# Side-chain replacements in a minibinder against a P27 family terminase subunit

The target is a P27 family phage terminase small subunit from Eubacteriales, possibly a single domain of that protein. The binding site is largely helical and mixes aliphatic and aromatic side chains with charged ones. A 94-residue minibinder lies across it on two helices. Nothing here has been measured: every structure and every effect on binding is a prediction.

Target sequence: MAGQRGRPPKQKVKIKEILSYIEQLPDDNDIKLRLTPDKMIRFRRYIEELQYLEYTIVNLKADIEKNGQIEIYKNGSQETRRANPALTTYVDVVKTYNQLFRQASEILRGTEIDIEKNWM

Starting binder sequence: GSDIEKLFELFIVLFGATLQIFKIFEEIFSIYEELEELEEKEELSEEEEERREELKREYRRLQRIALVINAVIRALQDEIEEIVEEIEEEIEEE

A model of the two together, with the target as the first chain:
């Protein structure tokens, strides 16, 4: 999948600085990473949920593009103007995605503890 | 509005980063397993010693890539949170 190079220009500058930090890290770190089957299973389950939410986010964004942020809400024969429910749901799903990704990252933290220290 | 588009553009990048970190994690786990198998042997052949050193180099390379991707992910998450707050304020003003 080639989406990795289509980033907006604003992110391009920030990523370049981060890559610079990587080049400065020492090459001779010992390999002490200890992964357990339990951690791998838990991480894989988070990734599966994240992928499902990605699909949901794409569909909700498409709804907003088609129907706009204000939609005519029908209740029987009555019509009212309201925020598109897809917009509210989109925001909620985005927040859930972000929270789940942070939780998945915490699983990796015990595996990559020196990585986190190097970014402080 | 433009906030929705900005948020989606960040998510496209985040989706790609999520896939990459998962692939890297699986590769790191596979290397770790092979290194453990080599470590359990009393003696290694010359080929096995070369393989062990190759695996260590690849593990370090993958760790460095993971550091970059994790930093990108954290920066994206911070920016996403800011945009989400702006959108939530717009919704509440209605």
């Amino acid at each position: 999948m080639a989406g990795q190079r289509g980033r907006p220009p604003k992110q391009k500058v920030k990523i370049k600085e981060i890559l610079s930090y990587i080049e400065q890290l020492p090459d001779d770190n010992d390999i002490k990473l200890r992964l357990t089957p339990d951690k791998m299973i838990r991480f894989r389950r988070y990734i599966e949920e994240l992928q499902y939410l990605e699909y949901t986010i794409v569909n909700l964004k498409a709804d907003i593009e088609k129907n706009g942020q204000i939609e005519i809400y029908k209740n029987g024969s009555q019509e009212t103007r309201r925020a598109n429910p897809a917009l509210t749901t989109y925001v909620d799903v985005v927040k859930t995605y972000n929270q789940l990704f942070r939780q998945a990252s915490e699983i990796l933290r015990g595996t990559e503890i020196d990585i986190e220290k190097n970014w402080m | 509005g433009s906030d929705i588009e900005k948020l989606f553009e960040l998510f496209i990048v985040l989706f790609g980063a999520t896939l990459q970190i998962f692939k890297i994690f699986e590769e790191i786990f596979s290397i770790y397993e092979e290194l453990e198998e080599l470590e359990e042997k009393e003696e290694l052949s010359e080929e096995e010693e070369e393989r062990r050193e190759e695996l260590k180099r690849e593990y370090r390379r993958l760790q460095r890539i993971a550091l970059v991707i994790n930093a990108v992910i954290r920066a994206l998450q911070d920016e996403i949170e800011e945009i989400v707050e702006e959108i939530e304020e717009e919704i509440e003003e209605e």

Each variant is compared with the parent sequence, meaning the best design up to that point.

## The two ends of the first helix

Changing binder isoleucine 4 to valine gives an improvement in predicted binding. The isoleucine rests against target Leu87 and Tyr90. In a shifted pose, the valine leaves Leu87, meets Ile64 and Gln69, and keeps Tyr90, with a backbone hydrogen bond to it. Binder Phe8 gains a backbone hydrogen bond to the same tyrosine. The shorter side chain may let this end of the helix seat more closely, and Val4 is carried forward.

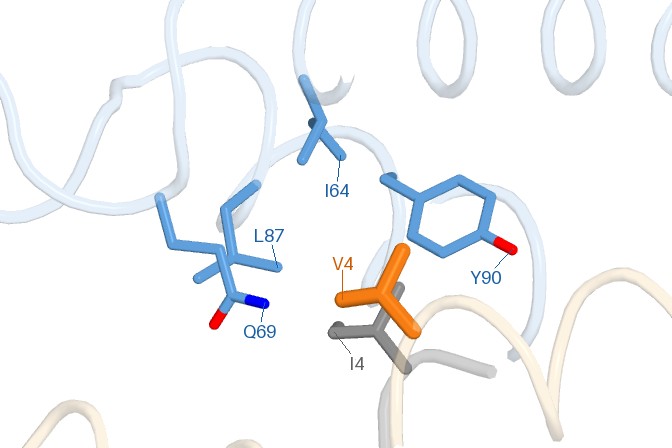
Isoleucine 4 to valine beside target Ile64, Gln69, Leu87 and Tyr90, with the old side chain gray, the new one orange and target residues blue. Each close-up shows one of several predicted models, with close polar atoms joined by dashes; some don't hold up in repeat predictions, and the text doesn't count them.

Replacing glutamate 26 with proline, glutamine 63 with leucine, arginine 74 with tyrosine and glutamate 79 with leucine makes predicted binding weaker. Binder positions 26 and 74 lose their salt bridges to target Arg44 and Glu116, respectively. Leu63 trades a hydrogen bond to the backbone of target Glu112 for contact with Leu33, and position 79 loses a marginal contact. Proline may also strain the helix, but the effects cannot be separated.

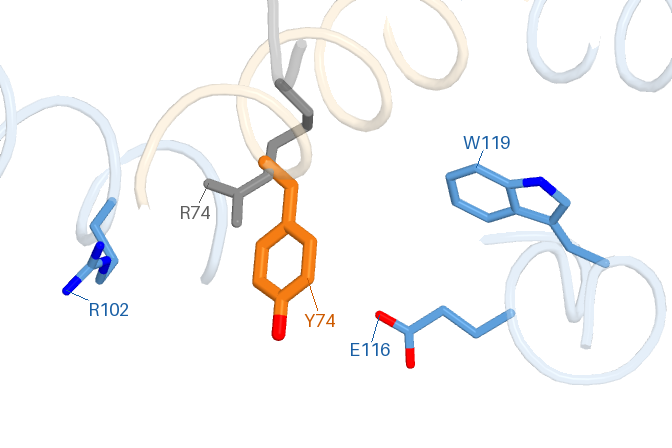
Arginine 74 to tyrosine, with target Arg102, Glu116 and Trp119.

The next variant changes only glutamate 26 to glutamine, and the predicted outcome is a decline. The glutamate touches target Met40 and pairs with Arg44, whereas the glutamine holds neither and the pose moves. Since the side chains are similar in size, the negative charge is probably what matters.

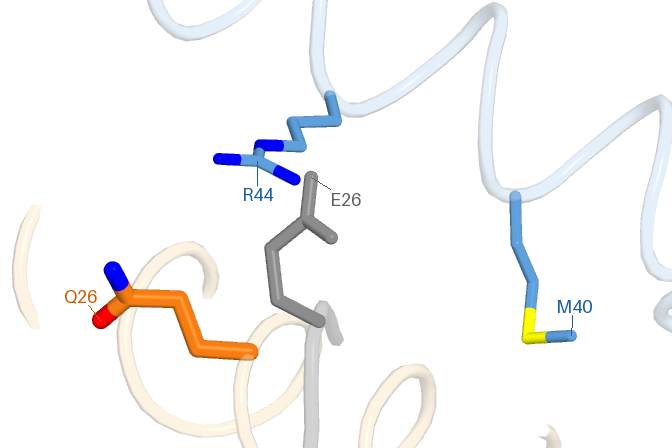
Glutamate 26 to glutamine, with target Met40 and Arg44.

## The face around target Lys61 and Tyr97

For glutamate 5 to methionine, the binding outlook is likely negative. The binder's glutamate forms a salt bridge with target Lys61, although it also sits near the negatively charged Glu65. Methionine merely leans on the lysine. Losing a polar partner for Lys61 seems to cost more than removing the repulsion recovers.

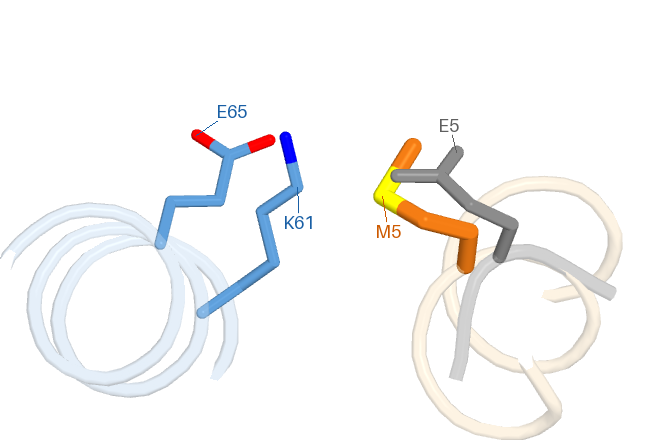
Glutamate 5 to methionine near target Lys61 and Glu65, with the old binder laid onto the new pose.

The threonine 18 to phenylalanine variant is predicted to perform worse than the parent sequence. Threonine hydrogen-bonds to target Tyr97 and touches Phe101. The new ring reaches target Phe43, Phe101 and Ala104, but the hydrogen bond disappears, the pose shifts and binder Leu14 leaves Tyr97. The added hydrophobic bulk apparently does not make up for the disturbance around that tyrosine.

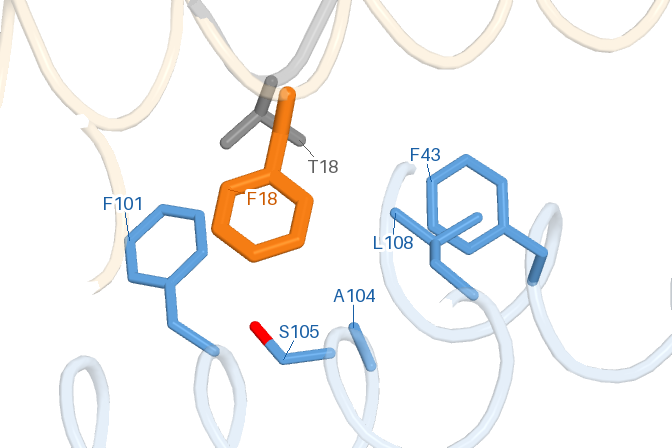
Threonine 18 to phenylalanine among target Phe43, Phe101, Ala104, Ser105 and Leu108, with the old binder laid onto the new pose.

Changing glutamate 5 to glutamine yields no real shift in predicted binding. A hydrogen bond to target Lys61 takes the place of the salt bridge, and the charge clash with Glu65 is gone. Together with the methionine result, this suggests that the position needs a polar partner for the lysine, charged or not. The parent sequence keeps Glu5.

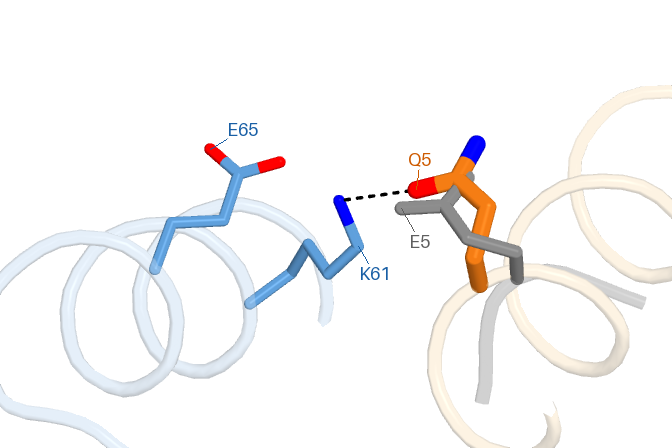
Glutamine in place of glutamate 5, with target Lys61 and Glu65.

Replacing phenylalanine 8 with glutamate makes predicted binding far weaker. In the parent sequence the ring lies against target Val58 and Lys61. The variant cannot be placed reliably on the target, so its contacts are unknown. A carboxylate is plausibly a poor cover for the valine and the hydrocarbon stem of the lysine.

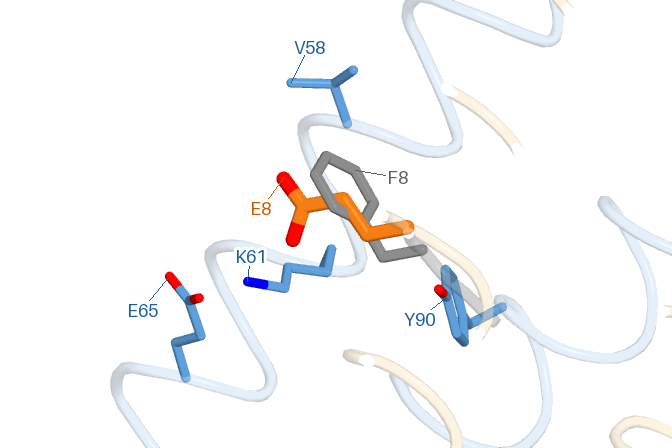
Phenylalanine 8 to glutamate near target Val58, Lys61, Glu65 and Tyr90, with the variant laid onto the earlier design's pose.

When phenylalanine 11 is changed to lysine, the predicted outcome is a steep decline. The binder's ring sits among target Glu54, Ile57 and Tyr97, and with lysine no dependable complex emerges. Although Glu54 offers an opposite charge, this spot appears to need a broad nonpolar surface.

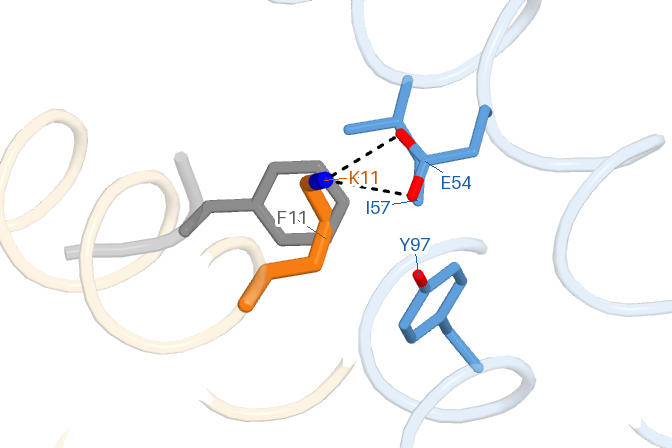
Phenylalanine 11 to lysine, with target Glu54, Ile57 and Tyr97.

## The second helix and the region around target Arg44

For glutamate 26 to lysine, valine 68 to isoleucine, isoleucine 73 to valine and glutamate 81 to valine together, the binding outlook is likely negative. The conservative replacements keep their target partners, Leu19 and Ile22 for position 68 and Phe101 for position 73. The others remove salt bridges to target Arg44 and Arg102. These losses are a plausible cause, consistent with the glutamine result at position 26, though this variant isolates neither.

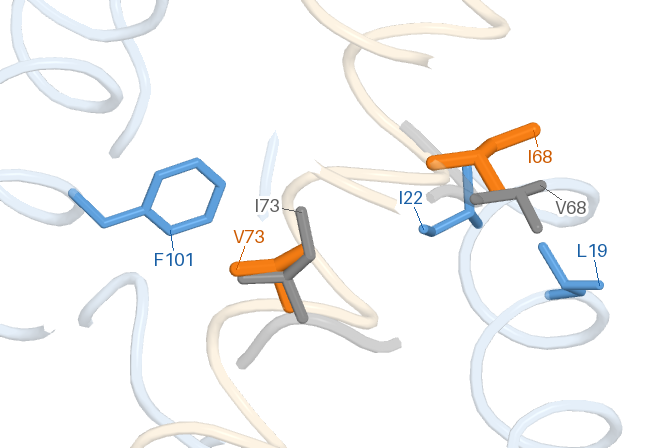
Valine 68 to isoleucine and isoleucine 73 to valine, with target Leu19, Ile22 and Phe101.

A variant combining alanine 71 to glutamine, glutamate 81 to proline, glutamate 82 to asparagine and glutamate 88 to serine is predicted to perform far worse than the parent sequence. It has no trustworthy bound pose. In the parent, binder Ala71 touches target Ile18, binder Glu81 and Glu88 pair with target Arg102 and Lys95, and binder Glu82 has no lasting partner. Crowding at position 71, lost salt bridges and a proline within the helix could each contribute.

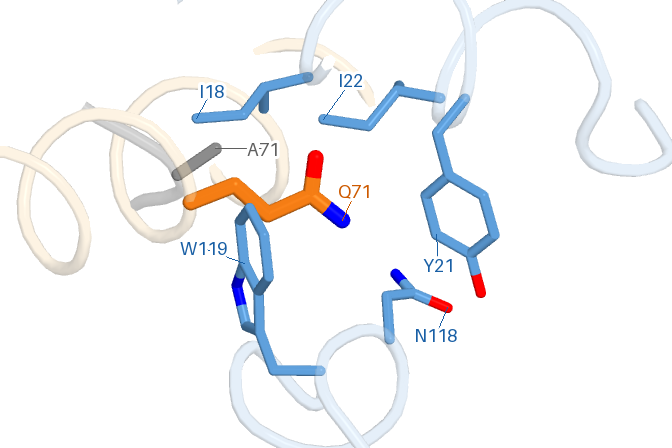
Alanine 71 to glutamine near target Ile18, Tyr21, Ile22, Asn118 and Trp119, with the variant laid onto the earlier design's pose.

Introducing aspartate for phenylalanine 22 brings an improvement in predicted binding. The ring lies against target Arg44 and Ile47, while the aspartate forms a salt bridge with Arg44. The pose adjusts, bringing binder Leu14, Ile21 and Ile28 against target Phe101, Phe43 and Met40, respectively. The arginine seems better served by a counter-charge than by a ring. Binder Phe25, Tyr32 and Tyr59 lose contacts that also vanish in several poorer variants, so those losses say little by themselves. Asp22 joins the parent sequence.

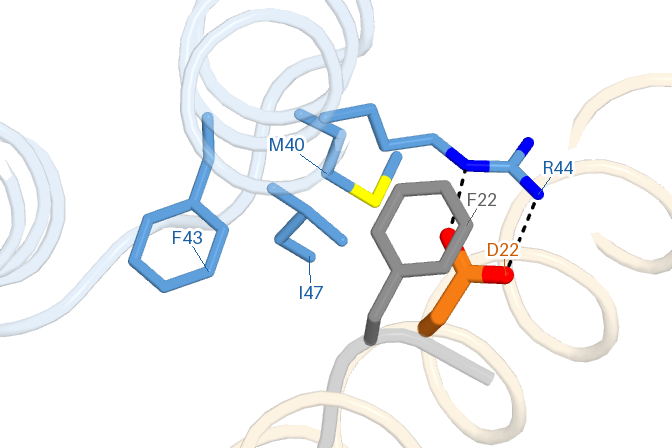
Phenylalanine 22 to aspartate, with target Met40, Phe43, Arg44 and Ile47.

Replacing leucine 7 with tryptophan, tyrosine 59 and arginine 60 with isoleucine, and glutamate 88 with glutamine makes predicted binding weaker. Trp7 adds target Val91 to the leucine's contacts with Tyr90 and Val94. Ile59 gives up a hydrogen bond to the backbone of target Leu35 and meets Trp119, while position 60 moves from target Asp28 to Ile115. The salt bridge to target Lys95 becomes a hydrogen bond. The new hydrophobic contacts bring no net benefit, but no single replacement can be blamed.

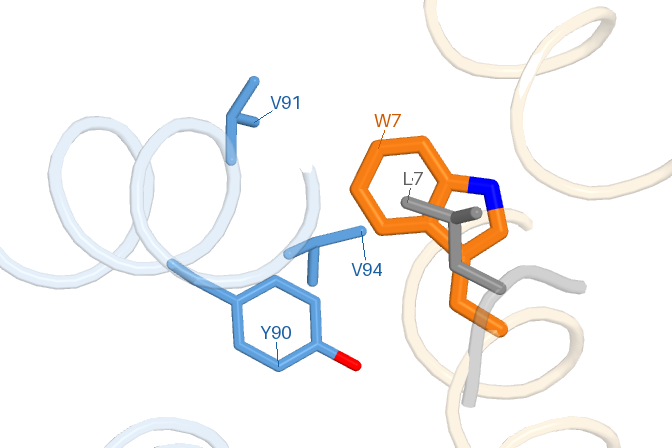
Leucine 7 to tryptophan, with target Tyr90, Val91 and Val94.

With phenylalanine 25 changed to tyrosine, the predicted outcome is a large decline. The phenylalanine nestles among target Leu35, Met40, Phe43, Arg44 and Leu108. Tyrosine loses Phe43 and Arg44, and binder Ile28, Phe29 and Tyr32 lose contacts with target Met40 or Ile41. This mostly nonpolar pocket probably has neither room nor a partner for the hydroxyl.

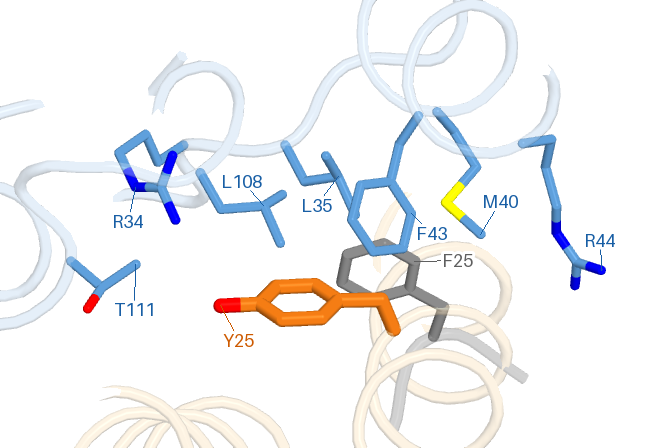
Phenylalanine 25 to tyrosine, with target Leu35, Met40, Phe43, Arg44 and Leu108 among the surrounding residues.

## Positions along both helices

For tyrosine 59 to phenylalanine, valine 68 to threonine, asparagine 70 to glutamate and isoleucine 80 to methionine together, the binding outlook is likely positive. Glu70 keeps a hydrogen bond to target Ser105, though not the one to its backbone, and exchanges Leu108 for Phe101. Thr68 stays against target Ile22. Phe59 loses the hydrogen bond to target Leu35, and Met80 only grazes target Val94 and Asn98. Elsewhere, binder Gln77 gains a hydrogen bond to the backbone of target Asn98. These mixed changes do not clearly explain the gain, and all four replacements are carried forward as a group.

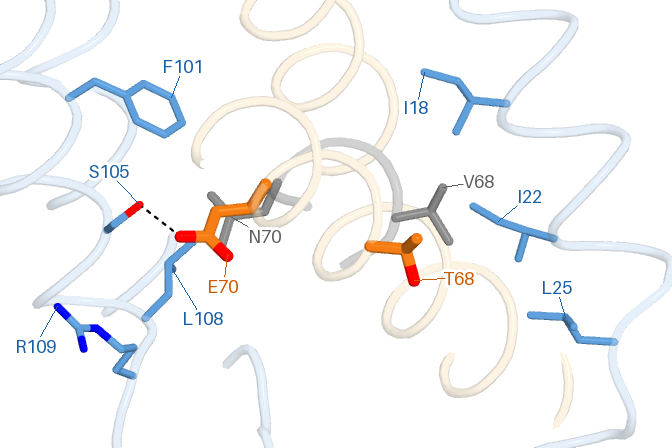
Asparagine 70 to glutamate and valine 68 to threonine, with target Ile18, Ile22, Phe101, Ser105 and Arg109 among the residues drawn.

A variant carrying glutamate 5 to aspartate, alanine 17 to proline, glutamate 26 to tyrosine and arginine 61 to glutamate is predicted to perform far worse than the parent sequence. Asp5 preserves the salt bridge to target Lys61. Pro17 loses target Ile15, binder Glu61 loses a faint contact with target Glu23, and Tyr26 only rests against target Arg44. The pose shifts and binder Asp22 also parts from Arg44. The unpaired arginine and a mid-helix proline are both plausible causes.

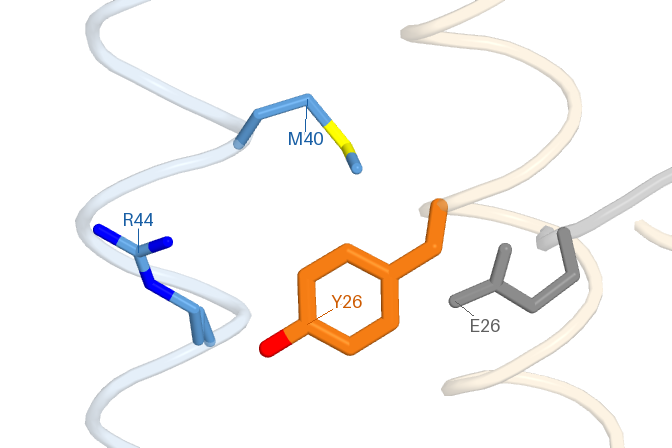
Glutamate 26 to tyrosine, with target Met40 and Arg44.

Changing leucine 7 to methionine gives a decline in predicted binding. Both side chains touch target Tyr90 and Val94, so the local contacts offer little explanation, although binder Val84 loses target Val91. The branched, less flexible leucine may simply fit better.

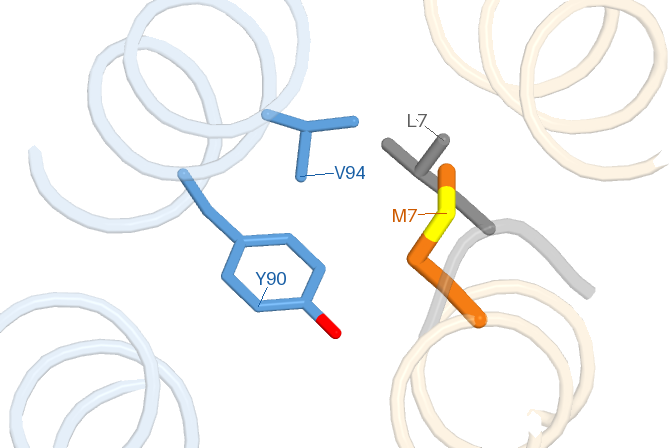
Leucine 7 to methionine, with target Tyr90 and Val94.

Replacing lysine 56 with leucine makes predicted binding essentially no different. Neither side chain engages the target consistently, which probably explains the tolerance. Lys56 is retained.

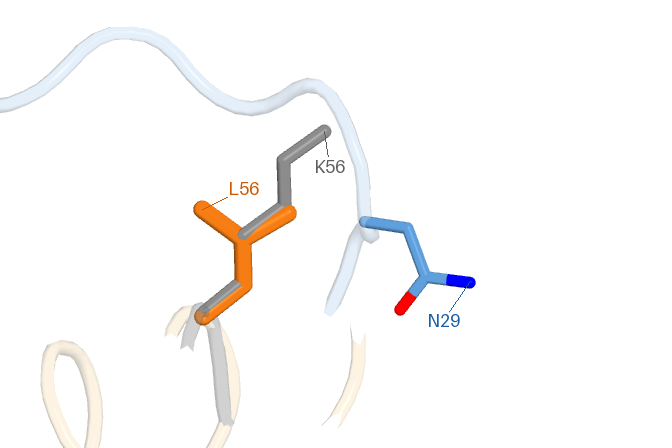
Lysine 56 to leucine with target Asn29, the old binder laid onto the new pose.

## The resulting interface

The best design overall carries Val4, Asp22, Phe59, Thr68, Glu70 and Met80. Its interface is modelled with confidence, and its predicted binding is far better than that of the starting binder.

Final binder sequence: GSDVEKLFELFIVLFGATLQIDKIFEEIFSIYEELEELEEKEELSEEEEERREELKREFRRLQRIALTIEAVIRALQDEMEEIVEEIEEEIEEE

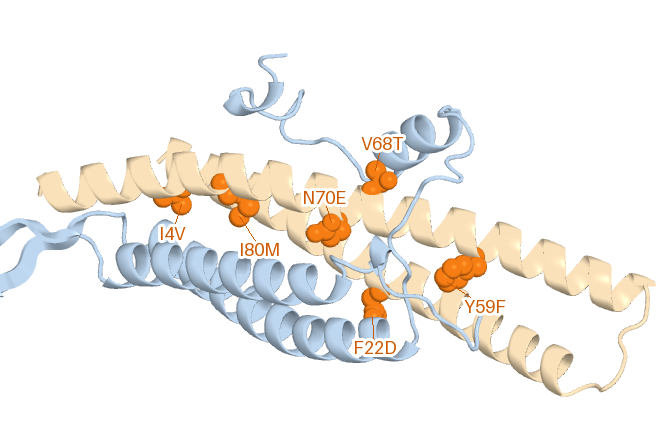
The whole final complex, with the target pale blue, the binder pale orange and side chains that differ from the start as orange spheres.

The predictions favor a first helix with phenylalanine at position 8 against target Val58 and Lys61, at 11 against Ile57 and Tyr97, and at 25 in the pocket of Leu35, Met40, Phe43 and Leu108. Near target Tyr90, they prefer valine to isoleucine at binder position 4 and leucine to methionine at 7. Position 18 does better with a small hydrogen-bonding side chain for target Tyr97 than with a ring.

The target's basic residues appear to want polar partners. The predictions favor acidic side chains at binder positions 22 and 26 for Arg44, and glutamate or glutamine at 5 for Lys61. On the second helix, the best design keeps acids at 78 and 81 for Arg102 and at 88 for Lys95, although none is tested alone.

The predictions argue against a charge at binder position 8 or 11, a hydroxyl on the ring at 25, and loss of the acid at 26. Helical prolines also seem best avoided, though they appear only alongside other replacements.